# Fitting a nanobody to a RelE family toxin

How can a binder hold a surface where charged side chains surround an exposed aromatic ring? Charges need partners to repay the water they lose on binding, while the ring needs nonpolar cover. This site on a type II toxin-antitoxin system RelE family toxin from Mycobacteriales poses both problems.

Target sequence: MGLAPDDPRYKIEYERSALAELKRVEPVSQRKAIADAIRDLRFEPRPDGCTKLSGRSGYRIRIGGYRVIYLIDDQADVVTVTMVGNRGAIYKRRN

Starting nanobody: DVQLQASGGGSVQAGGSLRLSCVASQNIDLFDYMGWYRQVPGSQRERVALITSVRAYYAGSVEGRFTISRDNAKNSIYLQMNNLKPEDSAVYYCRARSSDSYWGQGTQVTVSS

Predicted structure:
Amino acid sequence: MGLAPDDPRYKIEYERSALAELKRVEPVSQRKAIADAIRDLRFEPRPDGCTKLSGRSGYRIRIGGYRVIYLIDDQADVVTVTMVGNRGAIYKRRN
Amino acid sequence: DVQLQASGGGSVQAGGSLRLSCVASQNIDLFDYMGWYRQVPGSQRERVALITSVRAYYAGSVEGRFTISRDNAKNSIYLQMNNLKPEDSAVYYCRARSSDSYWGQGTQVTVSS
Repeated sequence: MGLAPDDPRYKIEYERSALAELKRVEPVSQRKAIADAIRDLRFEPRPDGCTKLSGRSGYRIRIGGYRVIYLIDDQADVVTVTMVGNRGAIYKRRN
Repeated sequence: DVQLQASGGGSVQAGGSLRLSCVASQNIDLFDYMGWYRQVPGSQRERVALITSVRAYYAGSVEGRFTISRDNAKNSIYLQMNNLKPEDSAVYYCRARSSDSYWGQGTQVTVSS
């Protein structure tokens, strides 16, 4: 059995605050859905439905009423999750 | 101690269809992802399709012709292969990934012109 040649390109890292935000999401099913969507960025960090942010660095995806803000480093093959929150929380932090 | 049982390979004329099945010995929700890979003699094993709890991903050479799907109740994934071409001939393997990687035995697909 040889090595699998097509493991995911990107690795996921979290800022400490973003990880704490994710852990506070309720219910568990919503938290899992968000975590799963974040892990899928390993395969494609610019999925259909992502938005490149204006006025700040990074990208956004939506999972229900939640948003995930993240940075992509295509040279290091790293996605860094910087914020997890509902629409209102994300909007307030922008301002 | 995860076991994967792949089946559904065979011989078919170009333009034909085959459906591969892979049954896992445990709940497939516990894996990070599952997928189908293929290998011709003398080449590296290549990814054909992957499926996560969120979506499916395909190699460019099969997109539009192959469909990967999951049936959690049957602990199974499937690969529907339509419009088969001779270059699709290979041994196909299913894989389940968690902290470790688990592979099924290969199933031969042979497409003749």

Numbering runs sequentially along each chain, without an antibody scheme. All structures and binding effects here are model predictions, not experimental findings.

The target offers Asp36, Arg39, Asp40, Arg42 and Phe43 in helices, and Pro5, Asp7, Pro8 and Glu44 in loops. The nanobody's first binding loop, CDR1, pairs Asp32 with target Arg39 and Arg42. CDR2 covers Asp36, Asp40 and Phe43, while CDR3 pairs Arg95 and Arg97 with target Asp7. Every edit is to the nanobody, and each variant is compared with the working design, the best so far.

## D29S + T52S + V54A + S98D

What happens when two CDR2 side chains shrink and an acid moves from CDR1 to CDR3?

Result: The calculation strongly disfavors this variant. Thr52 originally hydrogen-bonds to target Asp40 and packs against Phe43, while Val54 covers Asp36 and Asp40. Positions 29 and 98 have no lasting contact. The variant cannot be placed reliably, perhaps because the smaller side chains offer less packing.

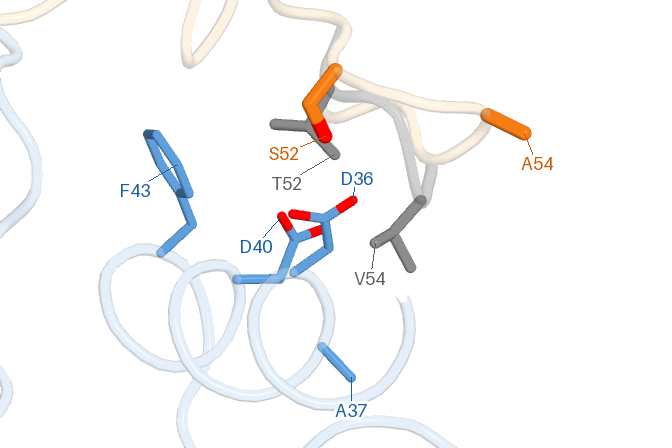
T52S and V54A overlaid on the earlier pose near target Asp36, Asp40 and Phe43, with old side chains gray, new ones orange and target residues blue. The close-ups each come from a single predicted structure, whose polar contacts are dashed; some don't hold up in repeat predictions, and the text doesn't count them.

## Y33R + T52K + Y57F + R95E

How does the design respond to new charges in every loop and one less hydroxyl at 57?

Result: A large predicted loss, with no dependable pose. Arginine replaces a ring lying against target Pro8 and Phe43, the hydroxyls that bond to Asp40 disappear, and Glu95 could repel Asp7, the partner of Arg95. Any of these may contribute.

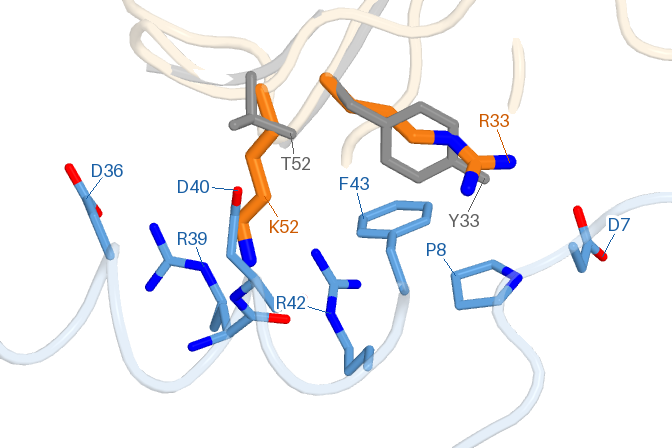
T52K and Y33R overlaid on the earlier pose near target Pro8, Asp40 and Phe43.

## L50V + R55G

What follows from shortening one CDR2 side chain and removing another?

Result: The variant is predicted to bind more tightly and becomes the working design. Valine keeps leucine's contact with target Phe43, while Gly55 gives up a salt bridge and only grazes Asp40. Tyr33 gains contact with target Arg42, and Tyr57 with Glu44, although the Ser53 bond to Asp36 and the Arg97 bridge to Asp7 vanish. Less bulk may let the rings settle better, but neither edit can be credited alone.

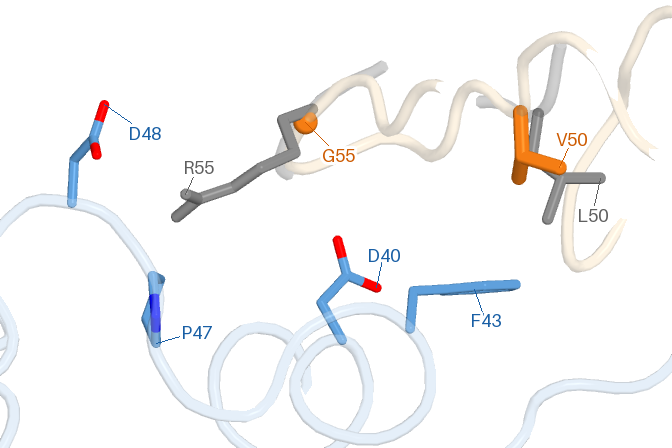
L50V and R55G with target Asp40 and Phe43.

## T52E + V54L + G55D + Y57S

What do two acids, a longer side chain at 54 and a small one at 57 do to CDR2?

Result: It is much less likely to bind, by the model, and its position is uncertain. Glu52 and Asp55 would bring negative charge toward target Asp40. Serine also removes the ring that spans Asp40, Phe43 and Glu44.

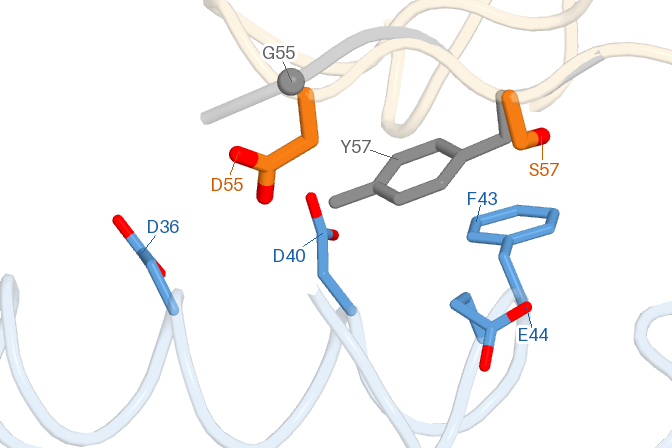
Y57S and G55D overlaid on the earlier pose near target Asp40, Phe43 and Glu44.

## V50Y + T52Q

How do larger side chains fare at 50 and 52?

Result: Predicted binding is far weaker, and no clear pose emerges. Val50 and Thr52 both lie against target Phe43. Their replacements may crowd it, and glutamine may overreach the hydrogen bond to Asp40.

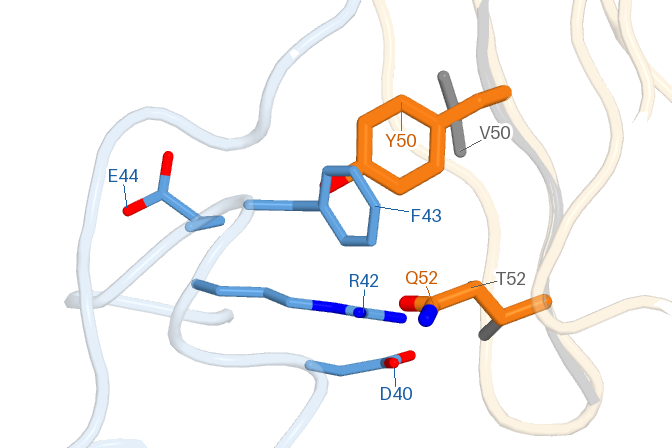
T52Q and V50Y overlaid on the earlier pose near target Asp40 and Phe43.

## Y33F + Y57F

What changes when tyrosines in CDR1 and CDR2 lose their hydroxyls?

Result: The calculation favors the pair, and both edits are kept. Phe33 stays on target Phe43 and trades Arg42 for Pro8, a suitably nonpolar neighbor. Phe57 keeps its packing but cannot hydrogen-bond to Asp40, and Val54 loses touch with that residue. In the framework, Tyr37 and Arg45 now meet target Pro5, and Arg47 meets Asp7. This broader footprint may explain the gain.

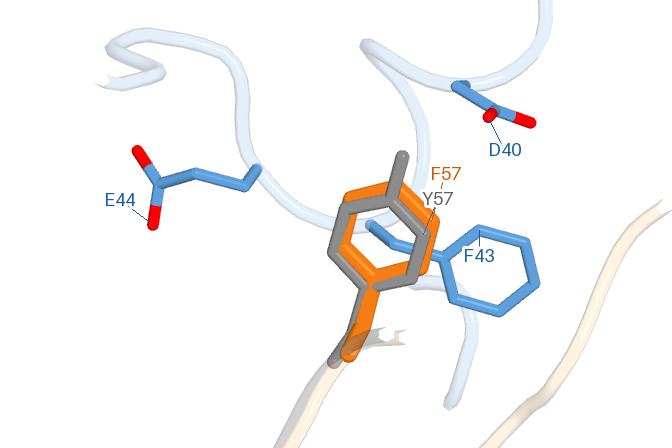
Y57F with target Asp40, Phe43 and Glu44.

## A56T + F57Y + S98D + S101D

What comes of adding hydroxyls to CDR2 and acids to CDR3?

Result: A predicted gain makes this the working design. Tyr57 recovers its hydrogen bond to target Asp40 with its packing intact, while framework Trp103 loses contact with target Met1. Positions 56, 98 and 101 make no lasting contact before or after. The restored bond is a plausible cause, though indirect effects remain possible.

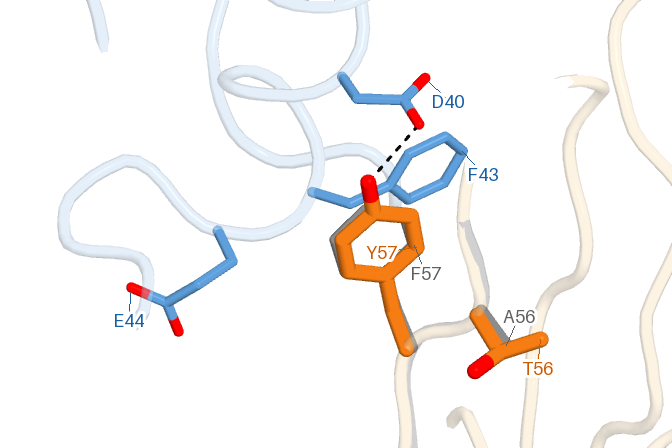
F57Y and A56T with target Asp40, Phe43 and Glu44.

## V54A + D100S

What is the effect of trimming position 54 and removing a CDR3 charge?

Result: The variant is predicted to bind much more weakly. Ala54 still touches target Asp36, Ser53 regains its bond there, and position 100 stays out of contact. However, Arg45 leaves target Pro5, and Arg47 loses its packing and backbone hydrogen bond with Phe43. The edited residues' own contacts do not explain the loss.

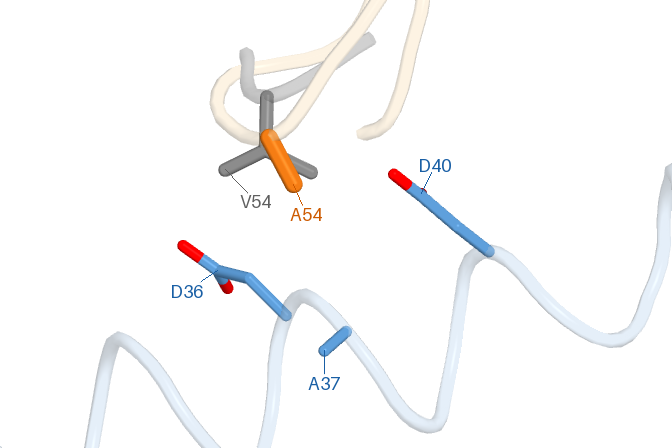
V54A with target Asp36, Ala37 and Asp40.

## T52Q + V54G

How does CDR2 respond when 52 grows and 54 loses its side chain?

Result: The calculation heavily disfavors the pair and leaves the pose unresolved. Glycine removes Val54's cover of target Asp36, and glutamine may fit poorly in Thr52's place between Asp40 and Phe43.

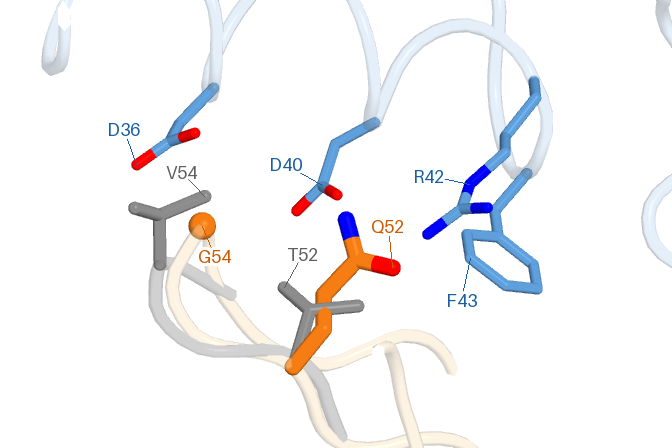
T52Q and V54G overlaid on the earlier pose near target Asp36, Asp40 and Phe43.

## F33W + T52Y + S53V + Y57R

What happens with more bulk at 33, 52 and 53, and a positive charge at 57?

Result: The predicted loss is large, with no trustworthy placement. Arg57 could in principle pair with target Asp40 or Glu44, but it sacrifices a packed ring. Trp33 and Tyr52 may crowd Phe43, while Val53 replaces a serine that only brushes Asp36.

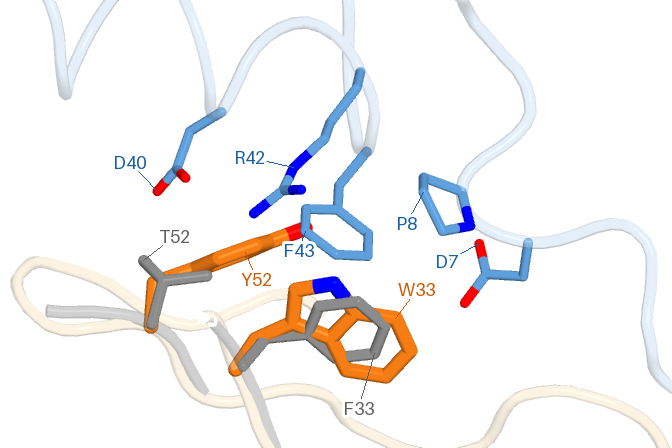
F33W and T52Y overlaid on the earlier pose near target Pro8, Asp40 and Phe43.

## F33S + Y57M

How do serine and methionine compare with the rings at 33 and 57?

Result: By the model, binding is far less likely, and the pose is unsettled. Serine offers little surface to target Pro8 and Phe43. Methionine is nonpolar but lacks tyrosine's flat face and its hydroxyl for Asp40.

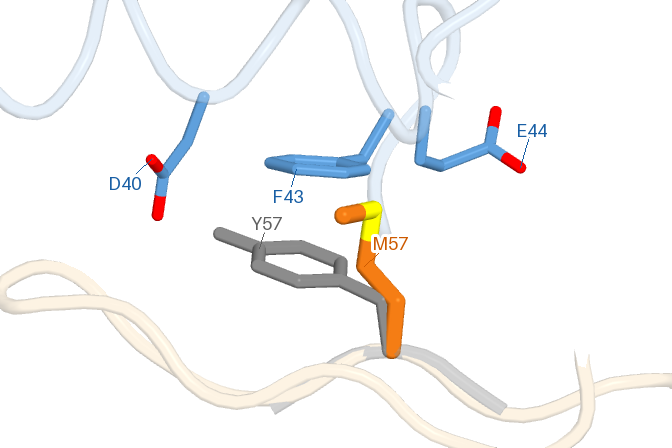
Y57M overlaid on the earlier pose near target Asp40, Phe43 and Glu44.

## D32N + Y57L

What follows from an amide at 32 and a leucine at 57?

Result: A large predicted loss, in a different pose. Asp32's salt bridges to target Arg39 and Arg42 are gone, and Asn32 instead bonds to the backbone of Arg9 and Asp77 and touches Lys11. Leu57 lies on Pro8 and Phe43, away from Asp40. The lost charge and ring may both help orient the binder.

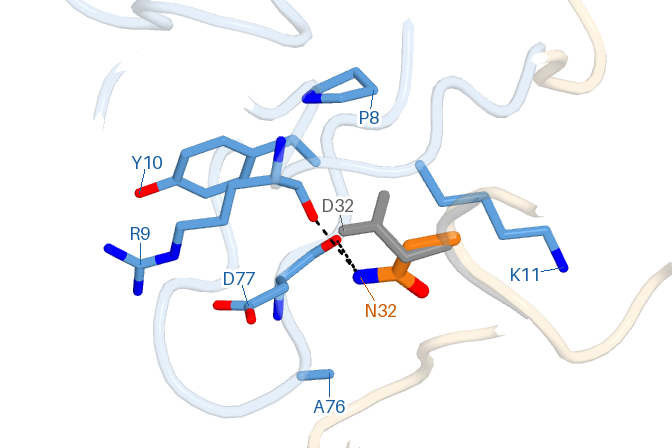
D32N near target Arg9, Lys11 and Asp77, with the old binder overlaid on the new pose.

## T52S + V54E

What does serine at 52 do alongside glutamate at 54?

Result: This variant is strongly disfavored by the calculation and cannot be positioned reliably. Serine keeps a hydroxyl for target Asp40 but lacks threonine's methyl for packing. Glu54 would put an acid beside Asp36.

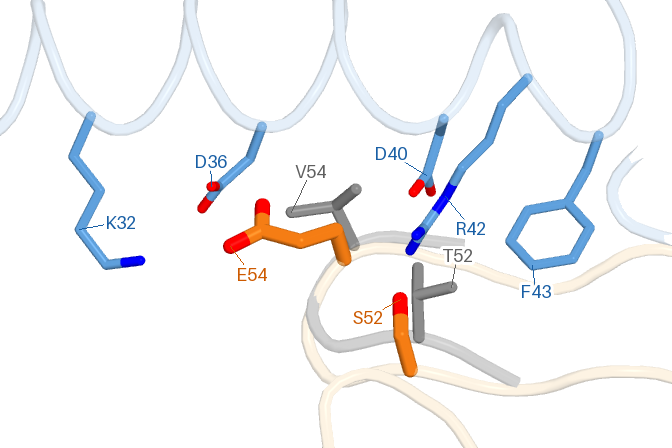
V54E and T52S overlaid on the earlier pose near target Asp36, Asp40 and Phe43.

## S53F + G55V

How do nonpolar side chains fare at two small CDR2 positions?

Result: Much weaker binding is predicted, without a clear pose. Ser53 and Gly55 only skim target Asp36 and Asp40. Greasy replacements cannot satisfy those acids, and valine may restrict a backbone shape that glycine allows.

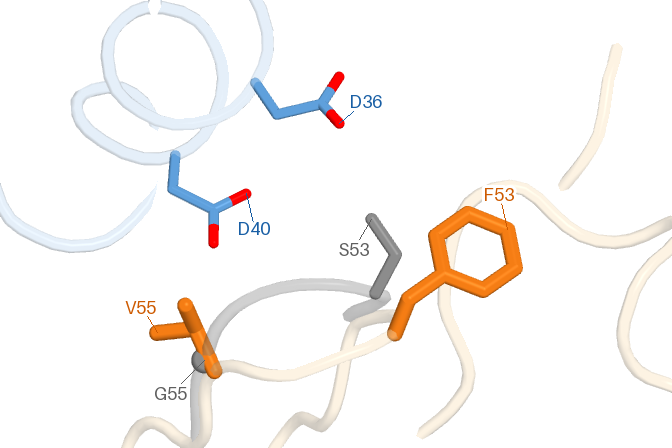
S53F and G55V overlaid on the earlier pose near target Asp36 and Asp40.

## F33I + Y57F

What results from isoleucine at 33 combined with phenylalanine at 57?

Result: The model finds binding much less likely and settles on no pose. Phe57 gives up the bond to target Asp40, yet it featured in an earlier gain. Suspicion therefore leans toward Ile33, which removes the ring against Pro8 and Phe43.

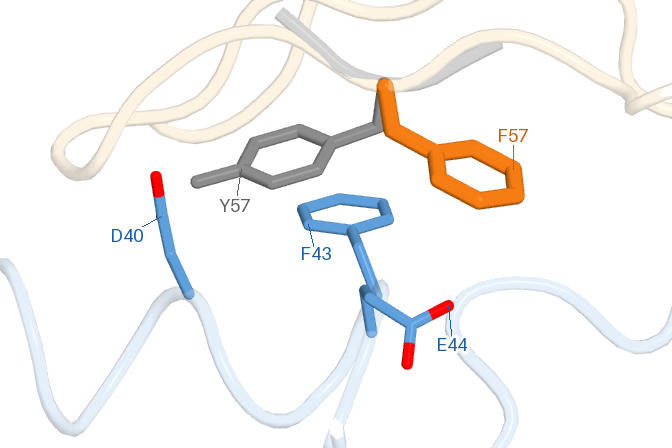
Y57F overlaid on the earlier pose near target Asp40, Phe43 and Glu44.

## F33R + V50W

What happens when 33 gains a charge and 50 gains a ring?

Result: The predicted loss is steep and the placement uncertain. Both original residues cover target Phe43. Arginine brings charge to that nonpolar contact, and tryptophan may exceed the space available.

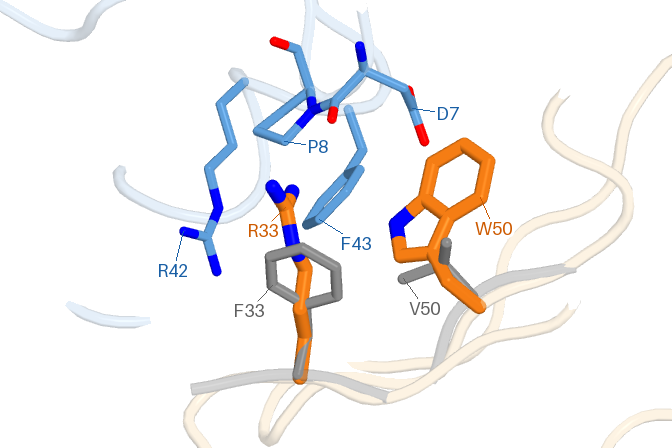
F33R and V50W overlaid on the earlier pose near target Pro8, Arg42 and Phe43.

## V50Y + S53N

How does tyrosine at 50 perform with asparagine at 53?

Result: The pair is predicted to bind far more weakly, with no reliable pose. Asn53 alters only a glancing contact with target Asp36. As in the other variants with a ring at 50, crowding against Phe43 is plausible.

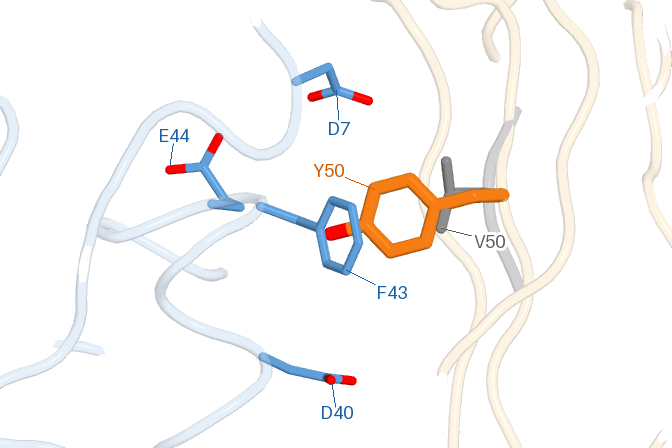
V50Y overlaid on the earlier pose near target Asp40 and Phe43.

## V54I + G55Y

What comes of enlarging neighboring residues 54 and 55?

Result: The calculation sharply disfavors them, and the pose is doubtful. Isoleucine modestly extends the valine on target Asp36, while tyrosine adds a whole ring near Asp40. Either could disturb the loop's fit.

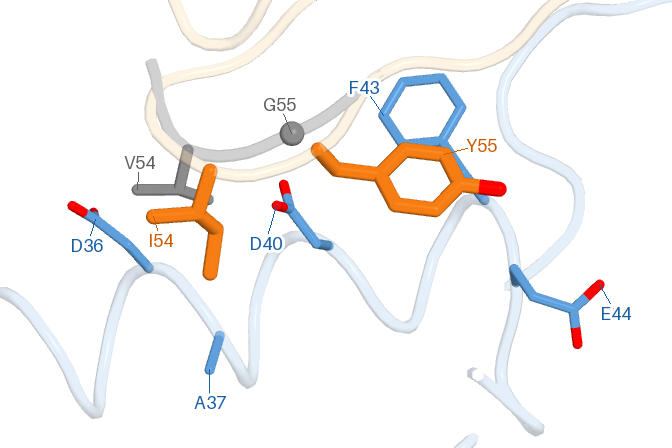
V54I and G55Y with target Asp36, Asp40 and Phe43.

## F33I + Y57N

How does isoleucine at 33 perform with asparagine at 57?

Result: A large predicted loss, with the binder's position unresolved. Both rings beside target Phe43 disappear. Asparagine can donate hydrogen bonds but is probably too short to copy Tyr57's reach across Asp40 and Glu44.

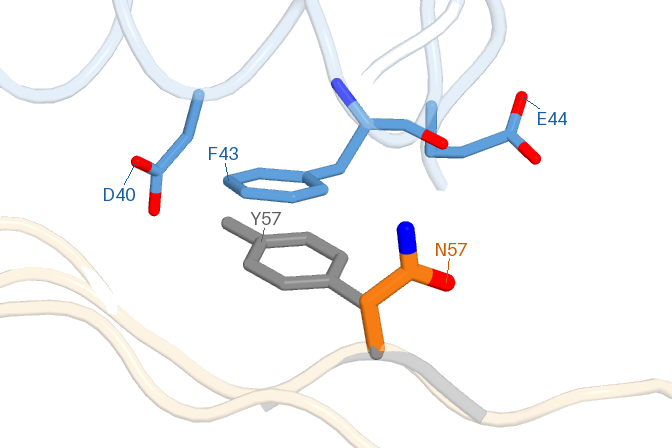
Y57N overlaid on the earlier pose near target Asp40, Phe43 and Glu44.

## What this target asks of a binder

The best design carries Y33F + L50V + R55G + A56T + S98D + S101D, with Tyr57 restored. The calculation favors it greatly over the start and models its interface confidently.

Final nanobody: DVQLQASGGGSVQAGGSLRLSCVASQNIDLFDFMGWYRQVPGSQRERVAVITSVGTYYAGSVEGRFTISRDNAKNSIYLQMNNLKPEDSAVYYCRARDSDDYWGQGTQVTVSS

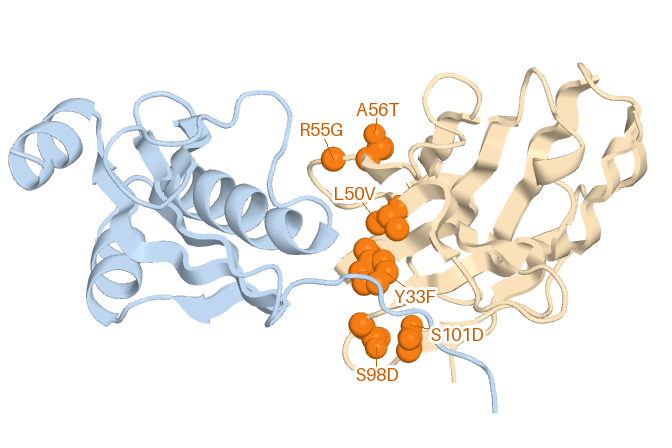
The whole final complex, with the target pale blue, the binder pale orange and side chains that differ from the start as orange spheres.

The predictions favor enclosing target Phe43 with rings at binder positions 33 and 57 and compact side chains at 50 and 52. The hydroxyls of Thr52 and Tyr57 satisfy target Asp40, Val54 covers Asp36, and the acidic Asp32 pairs with Arg39 and Arg42.

The framework extends this surface. Binder Tyr37, Arg45 and Trp103 rest on target Pro5. Tyr37 and Arg47 engage the Asp7 side chain while CDR3's Arg95 bonds to its backbone, and Arg47 also bonds to the backbone of Phe43.

Because edits come in groups, single-position preferences remain inferences. The predictions argue against rings at 50, replacing Thr52 or Val54, bulk at 53 and 55, and acids facing target Asp36 or Asp40. Above all, they favor keeping phenylalanine or tyrosine at 33 and 57.